Client: My target is a DUF6973 domain-containing protein from Flavobacteriaceae. The site is a largely helical surface, and I have a 74-residue minibinder for it.

Target: MKIWSRLKKLSIKQLLNLGVVFIQRPLLIRPTLKATSKTMSISQKEFGSAQHKNGKPNAFRHALWNILLANVAYTKNEAAATDWAEQVTTLHEKLAPNAPLETVMDLHNNMVGRQFFSETLDLSEKELIQFLKEKSSNAKQITKVEDVERYPNELVYI

Starting binder: DEELEKEMEKVKKEVAKALLGLLKFSEGDPDFNFDDDDDDDDEDDPYFQKLYKIFKSNNPFFDDTAKKYLKKLQ

Modelled complex:
């Protein structure tokens, strides 16, 4: 139901423009889908439905997503890899806008997740999950949009 | 030329699936199951059909852009 209402709010021109992000990198389309599905699967196994609330499991999910997206685009240039993750997660924001505080939280956790990319490059999936569980367990609570400025390198939750 | 048009159709389906996947990420759809295999039943999804129809329609800017990037895969 909610997918339909979001699709109805987007013009055909907007949808075509959003699709250009993917068509600029056609070899990344399927791996990006796989990374997105894998993020949801891992987060479901670790946290169940809590991943969809505004708590620490949601912070884990967004950080994991950005790391897996960056891995999709990584050859040897970390900045290019995290740029892809930023493009995809920015596109996601345009497709599925939320309330302002939730949007700021998710964008912040996306950015912090991309900051973790370099130190997670050589981790196995199990090690990555444990790394991110530790980071998300230490996430800081925010109550207003400005609060994210206090935690530039830490995950946050509402 | 004919191969390029076949690749264009394939990539339009994949773009529609990618946008649908992003929408499902925000809703937390636990039935979203995209594993390593290419075969999927997502094409029965009415939301997929709606998105794919948009990309299947002729749009010169999108089509020219897609052709440009698909040719780079040679």
């Amino acid at each position: 139901m909610k997918i339909w209402s979001r699709l109805k709010k987007l013009s055909i021109k907007q949808l075509l423009n959003l699709g250009v992000v993917f068509i600029q990198r056609p070899l990344l389309i399927r791996p990006t889908l796989k990374a997105t599905s894998k993020t949801m699967s891992i987060s479901q196994k670790e946290f169940g439905s809590a991943q969809h609330k505004n708590g620490k499991p949601n912070a884990f999910r967004h950080a994991l997503w950005n790391i897996l997206l960056a891995n999709v685009a990584y050859t040897k240039n970390e900045a290019a890899a995290t740029d892809w993750a930023e493009q995809v997660t920015t596109l996601h924001e345009k497709l599925a806008p939320n309330a302002p505080l939730e949007t700021v939280m998710d964008l912040h956790n996306n950015m912090v997740g991309r900051q973790f990319f370099s130190e997670t490059l050589d981790l196995s999936e199990k090690e990555l999950i444990q790394f991110l569980k530790e980071k998300s367990s230490n996430a800081k609570q925010i109550t207003k949009v400005e609060d994210v400025e206090r935690y530039p390198n830490e995950l946050v939750y509402i | 030329d004919e191969e390029l048009e076949k690749e264009m159709e394939k990539v339009k389906k994949e773009v529609a699936k990618a946008l649908l996947g992003l929408l499902k990420f925000s809703e937390g759809d636990p039935d979203f199951n995209f594993d390593d295999d290419d075969d999927d039943d997502d094409e029965d999804d009415p939301y997929f059909q709606k998105l794919y129809k948009i990309f299947k329609s002729n749009n010169p800017f999108f089509d020219d852009t897609a052709k440009k990037y698909l040719k780079k895969l040679q």

Consultant: All structures and binding effects we discuss are computed predictions, not experimental results.

Client: Binder Tyr69 touches target Gln24, and binder Leu70 touches target Pro26. Does Tyr69Met/Leu70Lys weaken or strengthen binding?

Consultant: It weakens predicted binding. Neither replacement keeps a lasting contact, which suggests this helix loses useful packing.

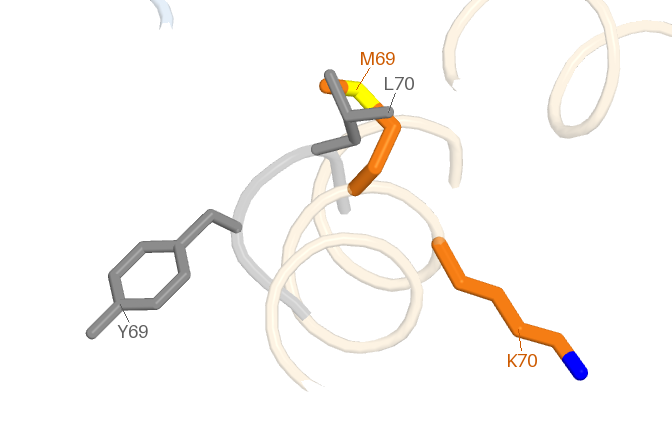
Tyr69Met/Leu70Lys, with the old binder overlaid on the new pose: old side chains are gray, new ones orange, and target residues blue, though none is near enough here. Dashes in these pictures mark polar contacts in a single prediction; the text counts only contacts that most of the models share.

Client: Binder Leu22 sits among target Phe22, Trp65, Val88, Leu91, His92 and Leu95; binder Phe62 covers target Leu16, Gly19, Val20 and Ile23. What's Leu22Val/Phe62Trp likely to do?

Consultant: Greatly diminish predicted binding. Valine loses target Trp65, Val88, Leu91 and a backbone hydrogen bond to His92, while tryptophan keeps only Leu16 and Ile23. One may be too short, the other too bulky.

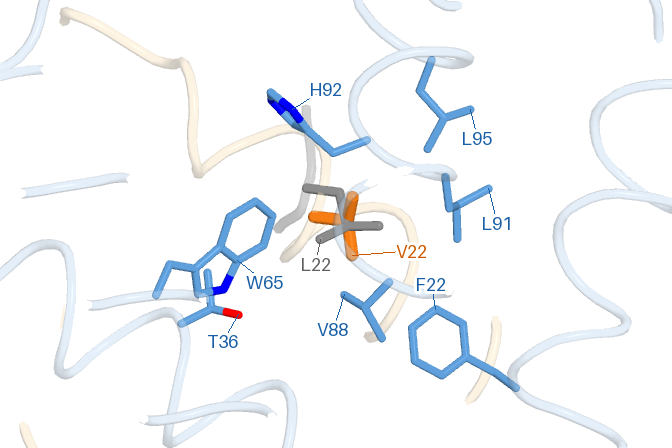
Leu22Val amid target Phe22, Trp65, His92 and Leu95.

Client: Binder Asp36 forms a salt bridge with target Lys34; binder Phe55 meets target Leu15, Leu16 and Gly19. Is the Asp36Leu/Phe55Leu mutant going to bind worse?

Consultant: Yes, far worse in the model. The bridge disappears and the pose shifts, placing binder Leu55 against target Leu10, Gln14 and Leu15. Either edit could unseat it.

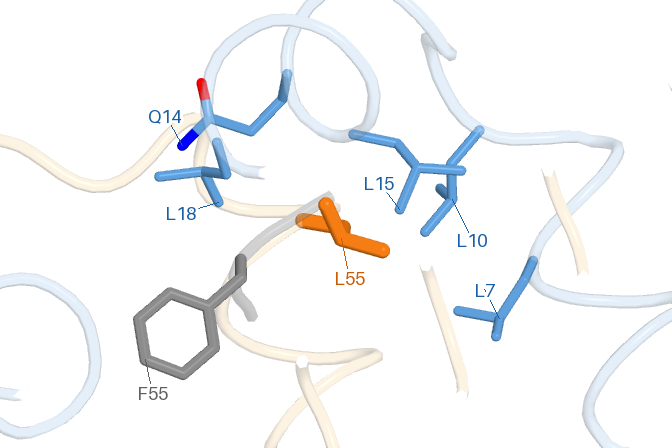
Phe55Leu near target Leu10, Gln14 and Leu15, with the old binder overlaid.

Client: Binder Glu14 touches target Ile29 and Arg30, and binder Lys50 touches target Trp4. After Glu14Ser/Lys50Leu, how well does it bind?

Consultant: Less well, the predictions say. Leucine retains target Trp4, but serine reaches only Ile29. Losing Arg30 may be the cost.

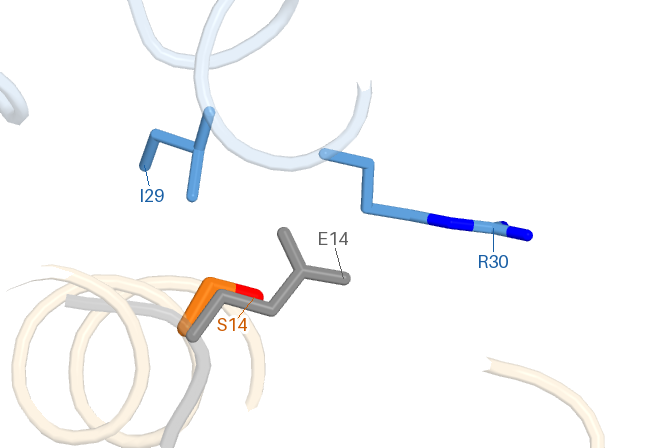
Glu14Ser beside target Ile29 and Arg30.

Client: Binder Phe34 contacts target Leu33 and Ser37; binder Ile54 contacts target Ile12 and Leu16. Does Phe34Tyr/Ile54Val weaken or strengthen binding?

Consultant: It strengthens predicted binding, so this mutant replaces the start as the running best. Those contacts persist, while tyrosine adds target Lys34 and valine adds Leu15. Binder Ser26 also gains a hydrogen bond to target His92. The fit may be closer, through either edit.

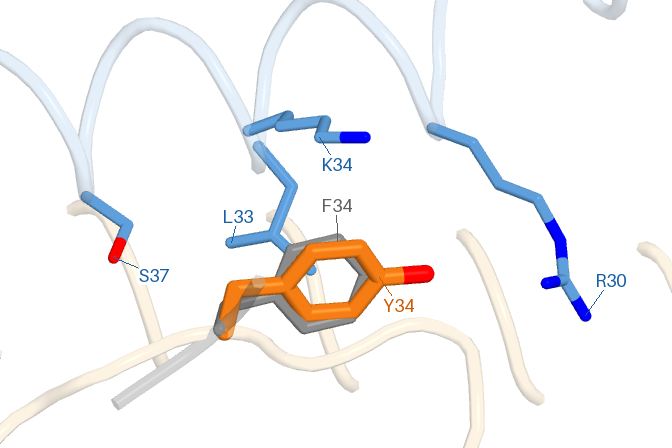
Phe34Tyr beside target Leu33, Lys34 and Ser37.

Client: Binder Leu19 touches target Phe22 and Leu95, while binder Asp41 has no regular partner. What's Leu19Phe/Asp41Glu likely to do?

Consultant: Enhance predicted binding, and both edits carry forward. Phenylalanine adds target Leu15, Leu18, Gly19 and Leu91, while glutamate stays unengaged. The ring plausibly fills a hydrophobic hollow, though its effect isn't isolated.

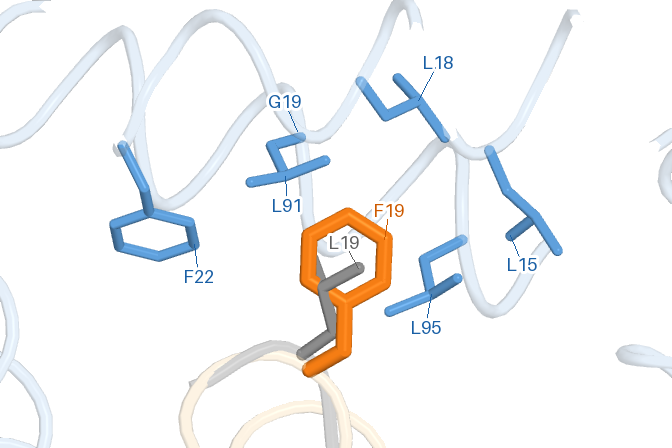
Leu19Phe among target Leu15, Leu18, Phe22 and Leu91.

Client: Binder Leu23 meets target Trp4, Leu7 and Leu95; binder Phe25 nestles among target Thr36, Thr39, Met40, Arg61, Trp65 and His92. Is Leu23Trp/Phe25Val going to bind worse?

Consultant: Yes, far worse by prediction. Tryptophan gains a hydrogen bond to target Leu95's backbone, but valine keeps only Thr36 and Met40. Emptying the ring's pocket probably outweighs that gain.

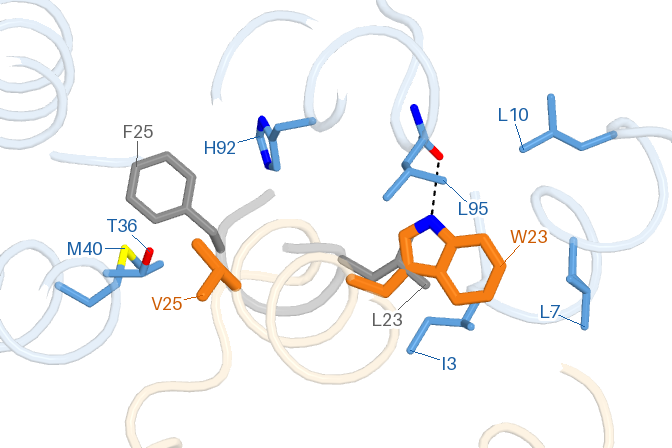
Leu23Trp/Phe25Val with target Ile3, Leu7, Thr36, Met40 and Leu95.

Client: Binder Tyr34 now hydrogen-bonds to target Arg30 and touches Leu33; binder Phe61 grazes target Val20. After Tyr34Asp/Phe61Tyr, how well does it bind?

Consultant: About as well in the model, so the running best stands. Aspartate only skims target Ser41, while the new tyrosine rests against Val20. The lost contacts may be dispensable, or compensated.

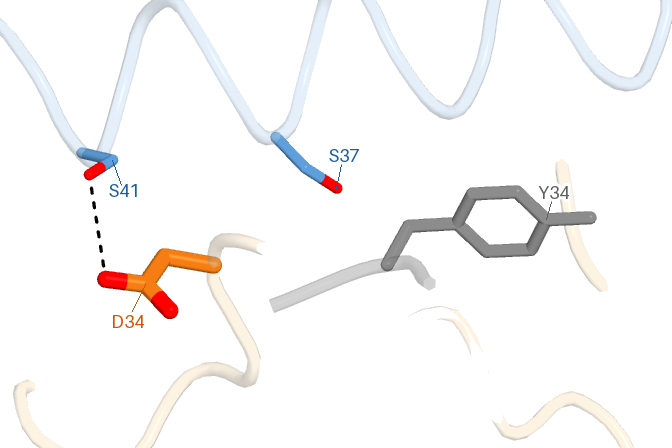
Tyr34Asp near target Ser37 and Ser41, with the old binder overlaid.

Client: Binder Glu14 touches target Ile29 and pairs with Arg30; binder Tyr69 covers target Ile23, Gln24 and Pro26. Does Glu14Ile/Tyr69Thr weaken or strengthen binding?

Consultant: Neither; predicted binding is steady, and the edits aren't kept. Isoleucine retains both neighbors and adds target Leu33, perhaps offsetting the lost salt bridge. Threonine reaches only target Pro26.

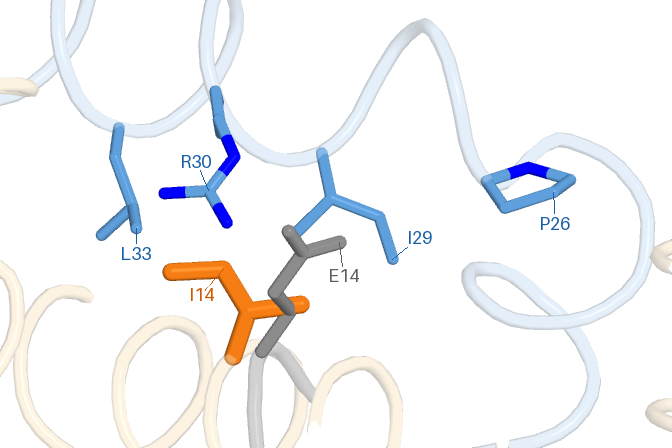
Glu14Ile beside target Ile29, Arg30 and Leu33.

Client: Binder Phe19 fills the hollow beside target Phe22; binder Ser57 brushes target Ile12 and Leu16. What's Phe19Leu/Ser57Gly likely to do?

Consultant: Likely nothing to computed binding, so the running best stays. Leucine keeps only target Phe22 and Leu95, and glycine makes no lasting contact. The contacts don't explain this tie, which cautions against crediting the ring alone for the earlier gain.

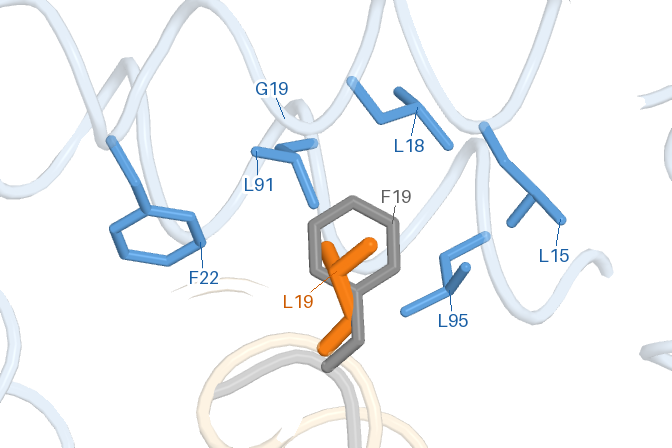
Phe19Leu among target Leu15, Leu18, Phe22 and Leu95.

Client: Binder Leu22 lies against target Phe22, Trp65, His92 and Leu95; binder Ser26 touches target Ile3 and hydrogen-bonds to His92. Is Leu22Thr/Ser26His going to bind worse?

Consultant: Yes, the predicted loss is large. Threonine retains just the backbone bond to target His92, although histidine hydrogen-bonds to Arg6 and Asn98. As with valine, a short, branched side chain seems unable to fill leucine's place.

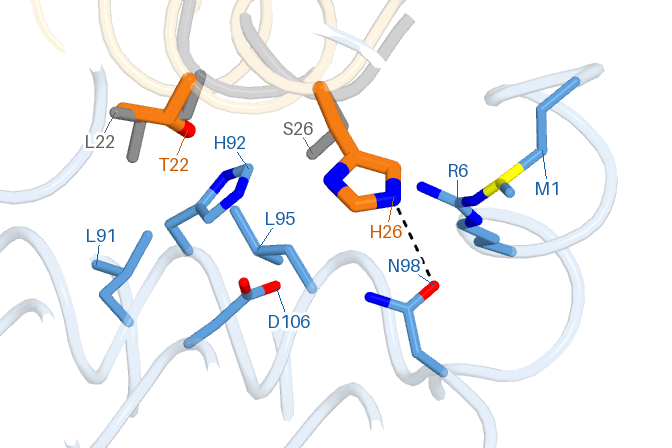
Leu22Thr/Ser26His with target Arg6, His92, Leu95 and Asn98.

Client: Binder Phe32 touches target Ser37 and Met40, and binder Leu51 touches target Leu7. After Phe32Tyr/Leu51Trp, how well does it bind?

Consultant: Far less well, by prediction. The binder can't be placed reliably, so its new contacts are unknown. Crowding by the larger side chains is only a guess.

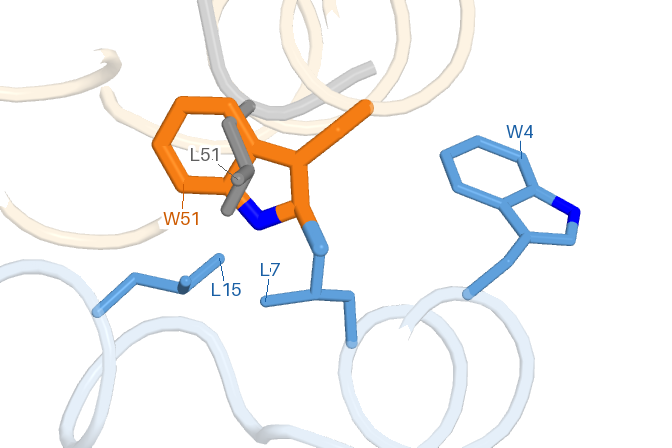
Leu51Trp with target Trp4, Leu7 and Leu15.

Client: Binder Phe19 occupies its hollow, binder Tyr34 meets target Arg30 and Leu33, and binder Tyr47 meets target Met1 and Trp4. Does Phe19Leu/Tyr34Phe/Tyr47Asp weaken or strengthen binding?

Consultant: It weakens modelled binding. Leucine again reaches less, phenylalanine still touches target Arg30 and Leu33, and aspartate touches only Ile3. Since the other positions have tolerated edits, I suspect the charge replacing a ring beside a hydrophobic patch.

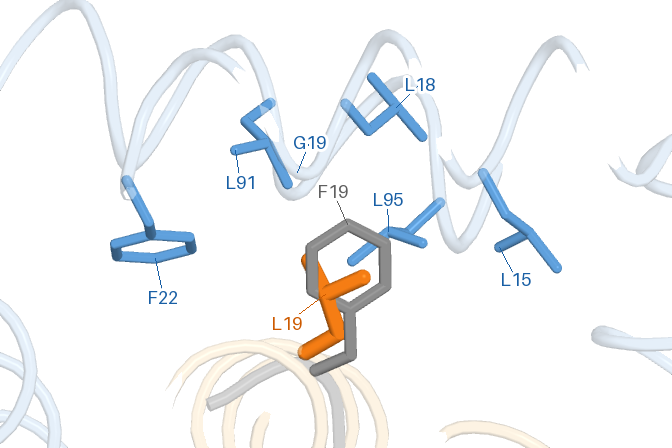
Phe19Leu near target Phe22, Leu91 and Leu95.

Client: Binder Tyr34 has those same partners, and binder Phe62 covers target Leu16, Gly19 and Ile23. What's Tyr34Leu/Phe62Leu likely to do?

Consultant: Sharply diminish expected binding. Binder Leu34 disengages, and binder Leu62 keeps only target Ile23. Both replacements for Phe62 lose target Gly19, hinting that phenylalanine suits the space glycine leaves, though neither is tested alone.

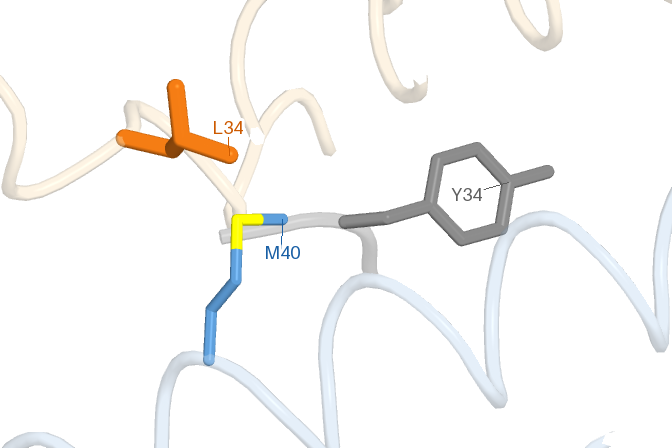
Tyr34Leu near target Met40, with the old binder overlaid.

Client: Binder Tyr34 still meets target Arg30 and Leu33, and binder Tyr69 meets target Ile23, Gln24 and Pro26. Is Tyr34Gly/Tyr69Ile going to bind worse?

Consultant: No, about equally in the model, and neither edit is kept. Glycine grazes target Ser37 and Lys38, while isoleucine holds Gln24 and Pro26. Neither ring appears essential.

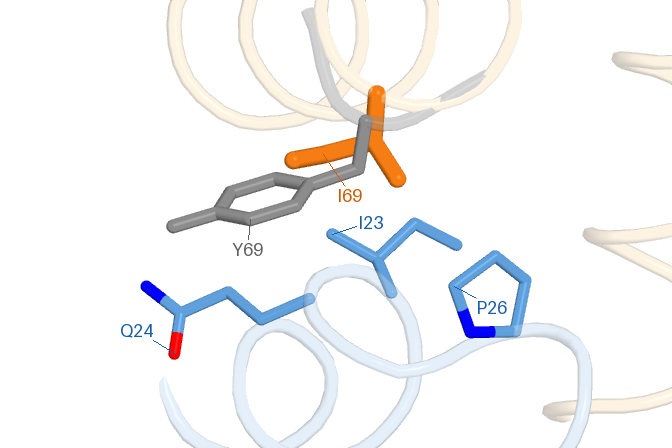
Tyr69Ile beside target Ile23, Gln24 and Pro26.

Client: Take those same tyrosines, plus binder Ala66, which touches target Ile23. After Tyr34Asp/Ala66Leu/Tyr69Ser, how well does it bind?

Consultant: Better by prediction, making this the running best. Aspartate only brushes target Ser37. Leucine lies against target Ile23, and serine hydrogen-bonds to that residue's backbone while retaining Gln24 and Pro26. More hydrophobic bulk beside a small hydrogen-bond donor may explain the gain.

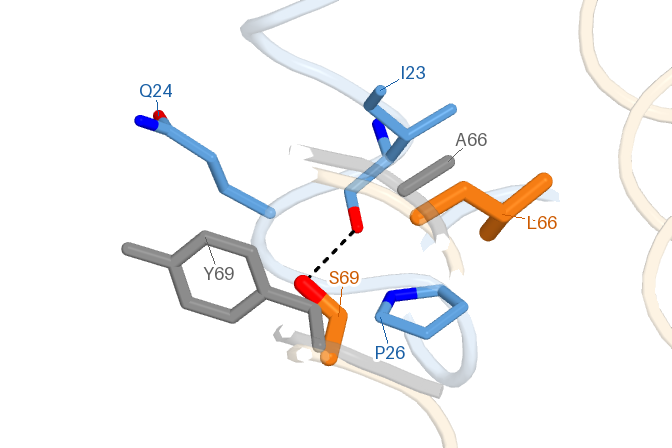
Ala66Leu/Tyr69Ser beside target Ile23, Gln24 and Pro26.

Client: Binder Asp34 brushes target Ser37, and binder Asp39 forms a salt bridge with target Arg30. Does Asp34Tyr/Asp39Glu weaken or strengthen binding?

Consultant: Neither; predicted binding holds steady, so the running best stays. Glutamate preserves the bridge. Tyrosine hydrogen-bonds to target Arg30 and Ser37 and touches Leu33 and Lys34, apparently to little benefit.

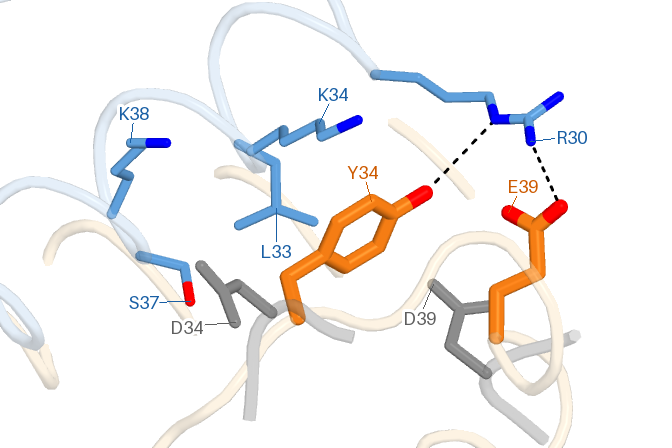
Asp34Tyr/Asp39Glu with target Arg30, Leu33, Lys34 and Ser37.

Client: Binder Phe32 touches target Ser37 and Met40, with binder Asp34 hardly engaged. What's Phe32Trp/Asp34Tyr likely to do?

Consultant: Likely nothing to predicted binding. Tryptophan adds target Leu33, and tyrosine makes the contacts just described. This loop seems to accept larger rings without profiting from them.

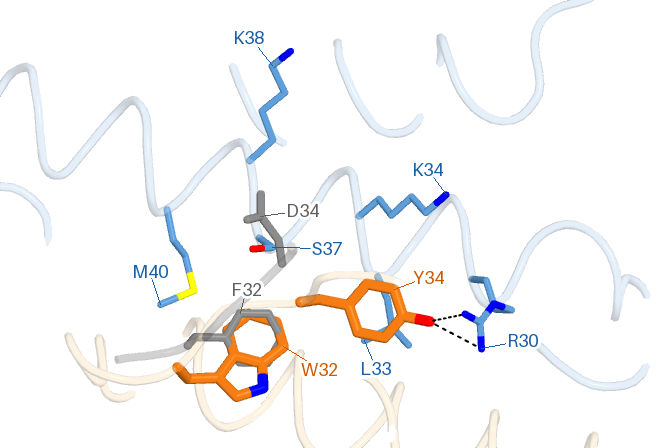
Phe32Trp/Asp34Tyr with target Arg30, Leu33, Ser37 and Met40.

Client: Which design is best overall?

Consultant: The one carrying Leu19Phe/Phe34Asp/Asp41Glu/Ile54Val/Ala66Leu/Tyr69Ser. It is predicted to bind far better than the start, with a confidently modelled interface.

Final binder: DEELEKEMEKVKKEVAKAFLGLLKFSEGDPDFNDDDDDDDEDEDDPYFQKLYKVFKSNNPFFDDTLKKSLKKLQ

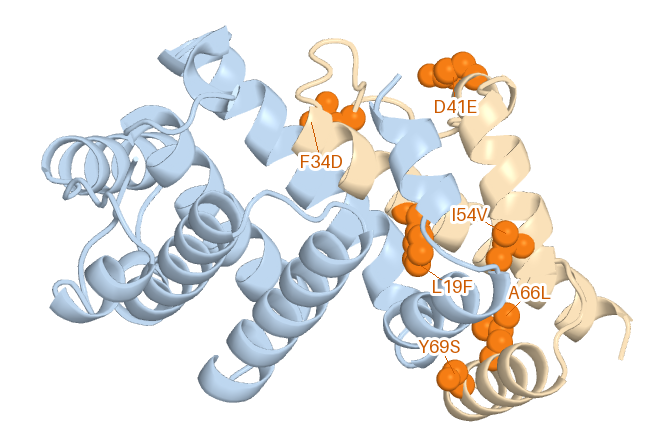
The final complex, with the target pale blue, the binder pale orange and side chains differing from the start as orange spheres.

Client: What does this target want from a binder?

Consultant: The predictions favor well-fitted hydrophobic side chains, though combined edits leave individual roles inferred. Binder Leu22 and Phe25 appear to anchor the interface around target Trp65 and His92, with binder Phe62 over target Gly19. Binder Phe19 fills its hollow more fully, but leucine can serve. Near target Ile23, the favored pairing is binder Leu66 with a hydrogen-bonding Ser69. Binder position 34 accepts very different residues, so extra contacts there promise little.

The predictions also favor keeping binder Tyr47, Leu51, Phe55 and Leu70. They argue against shortening binder positions 22 or 25, resizing 62, enlarging 51, or putting charge at 47 or 70.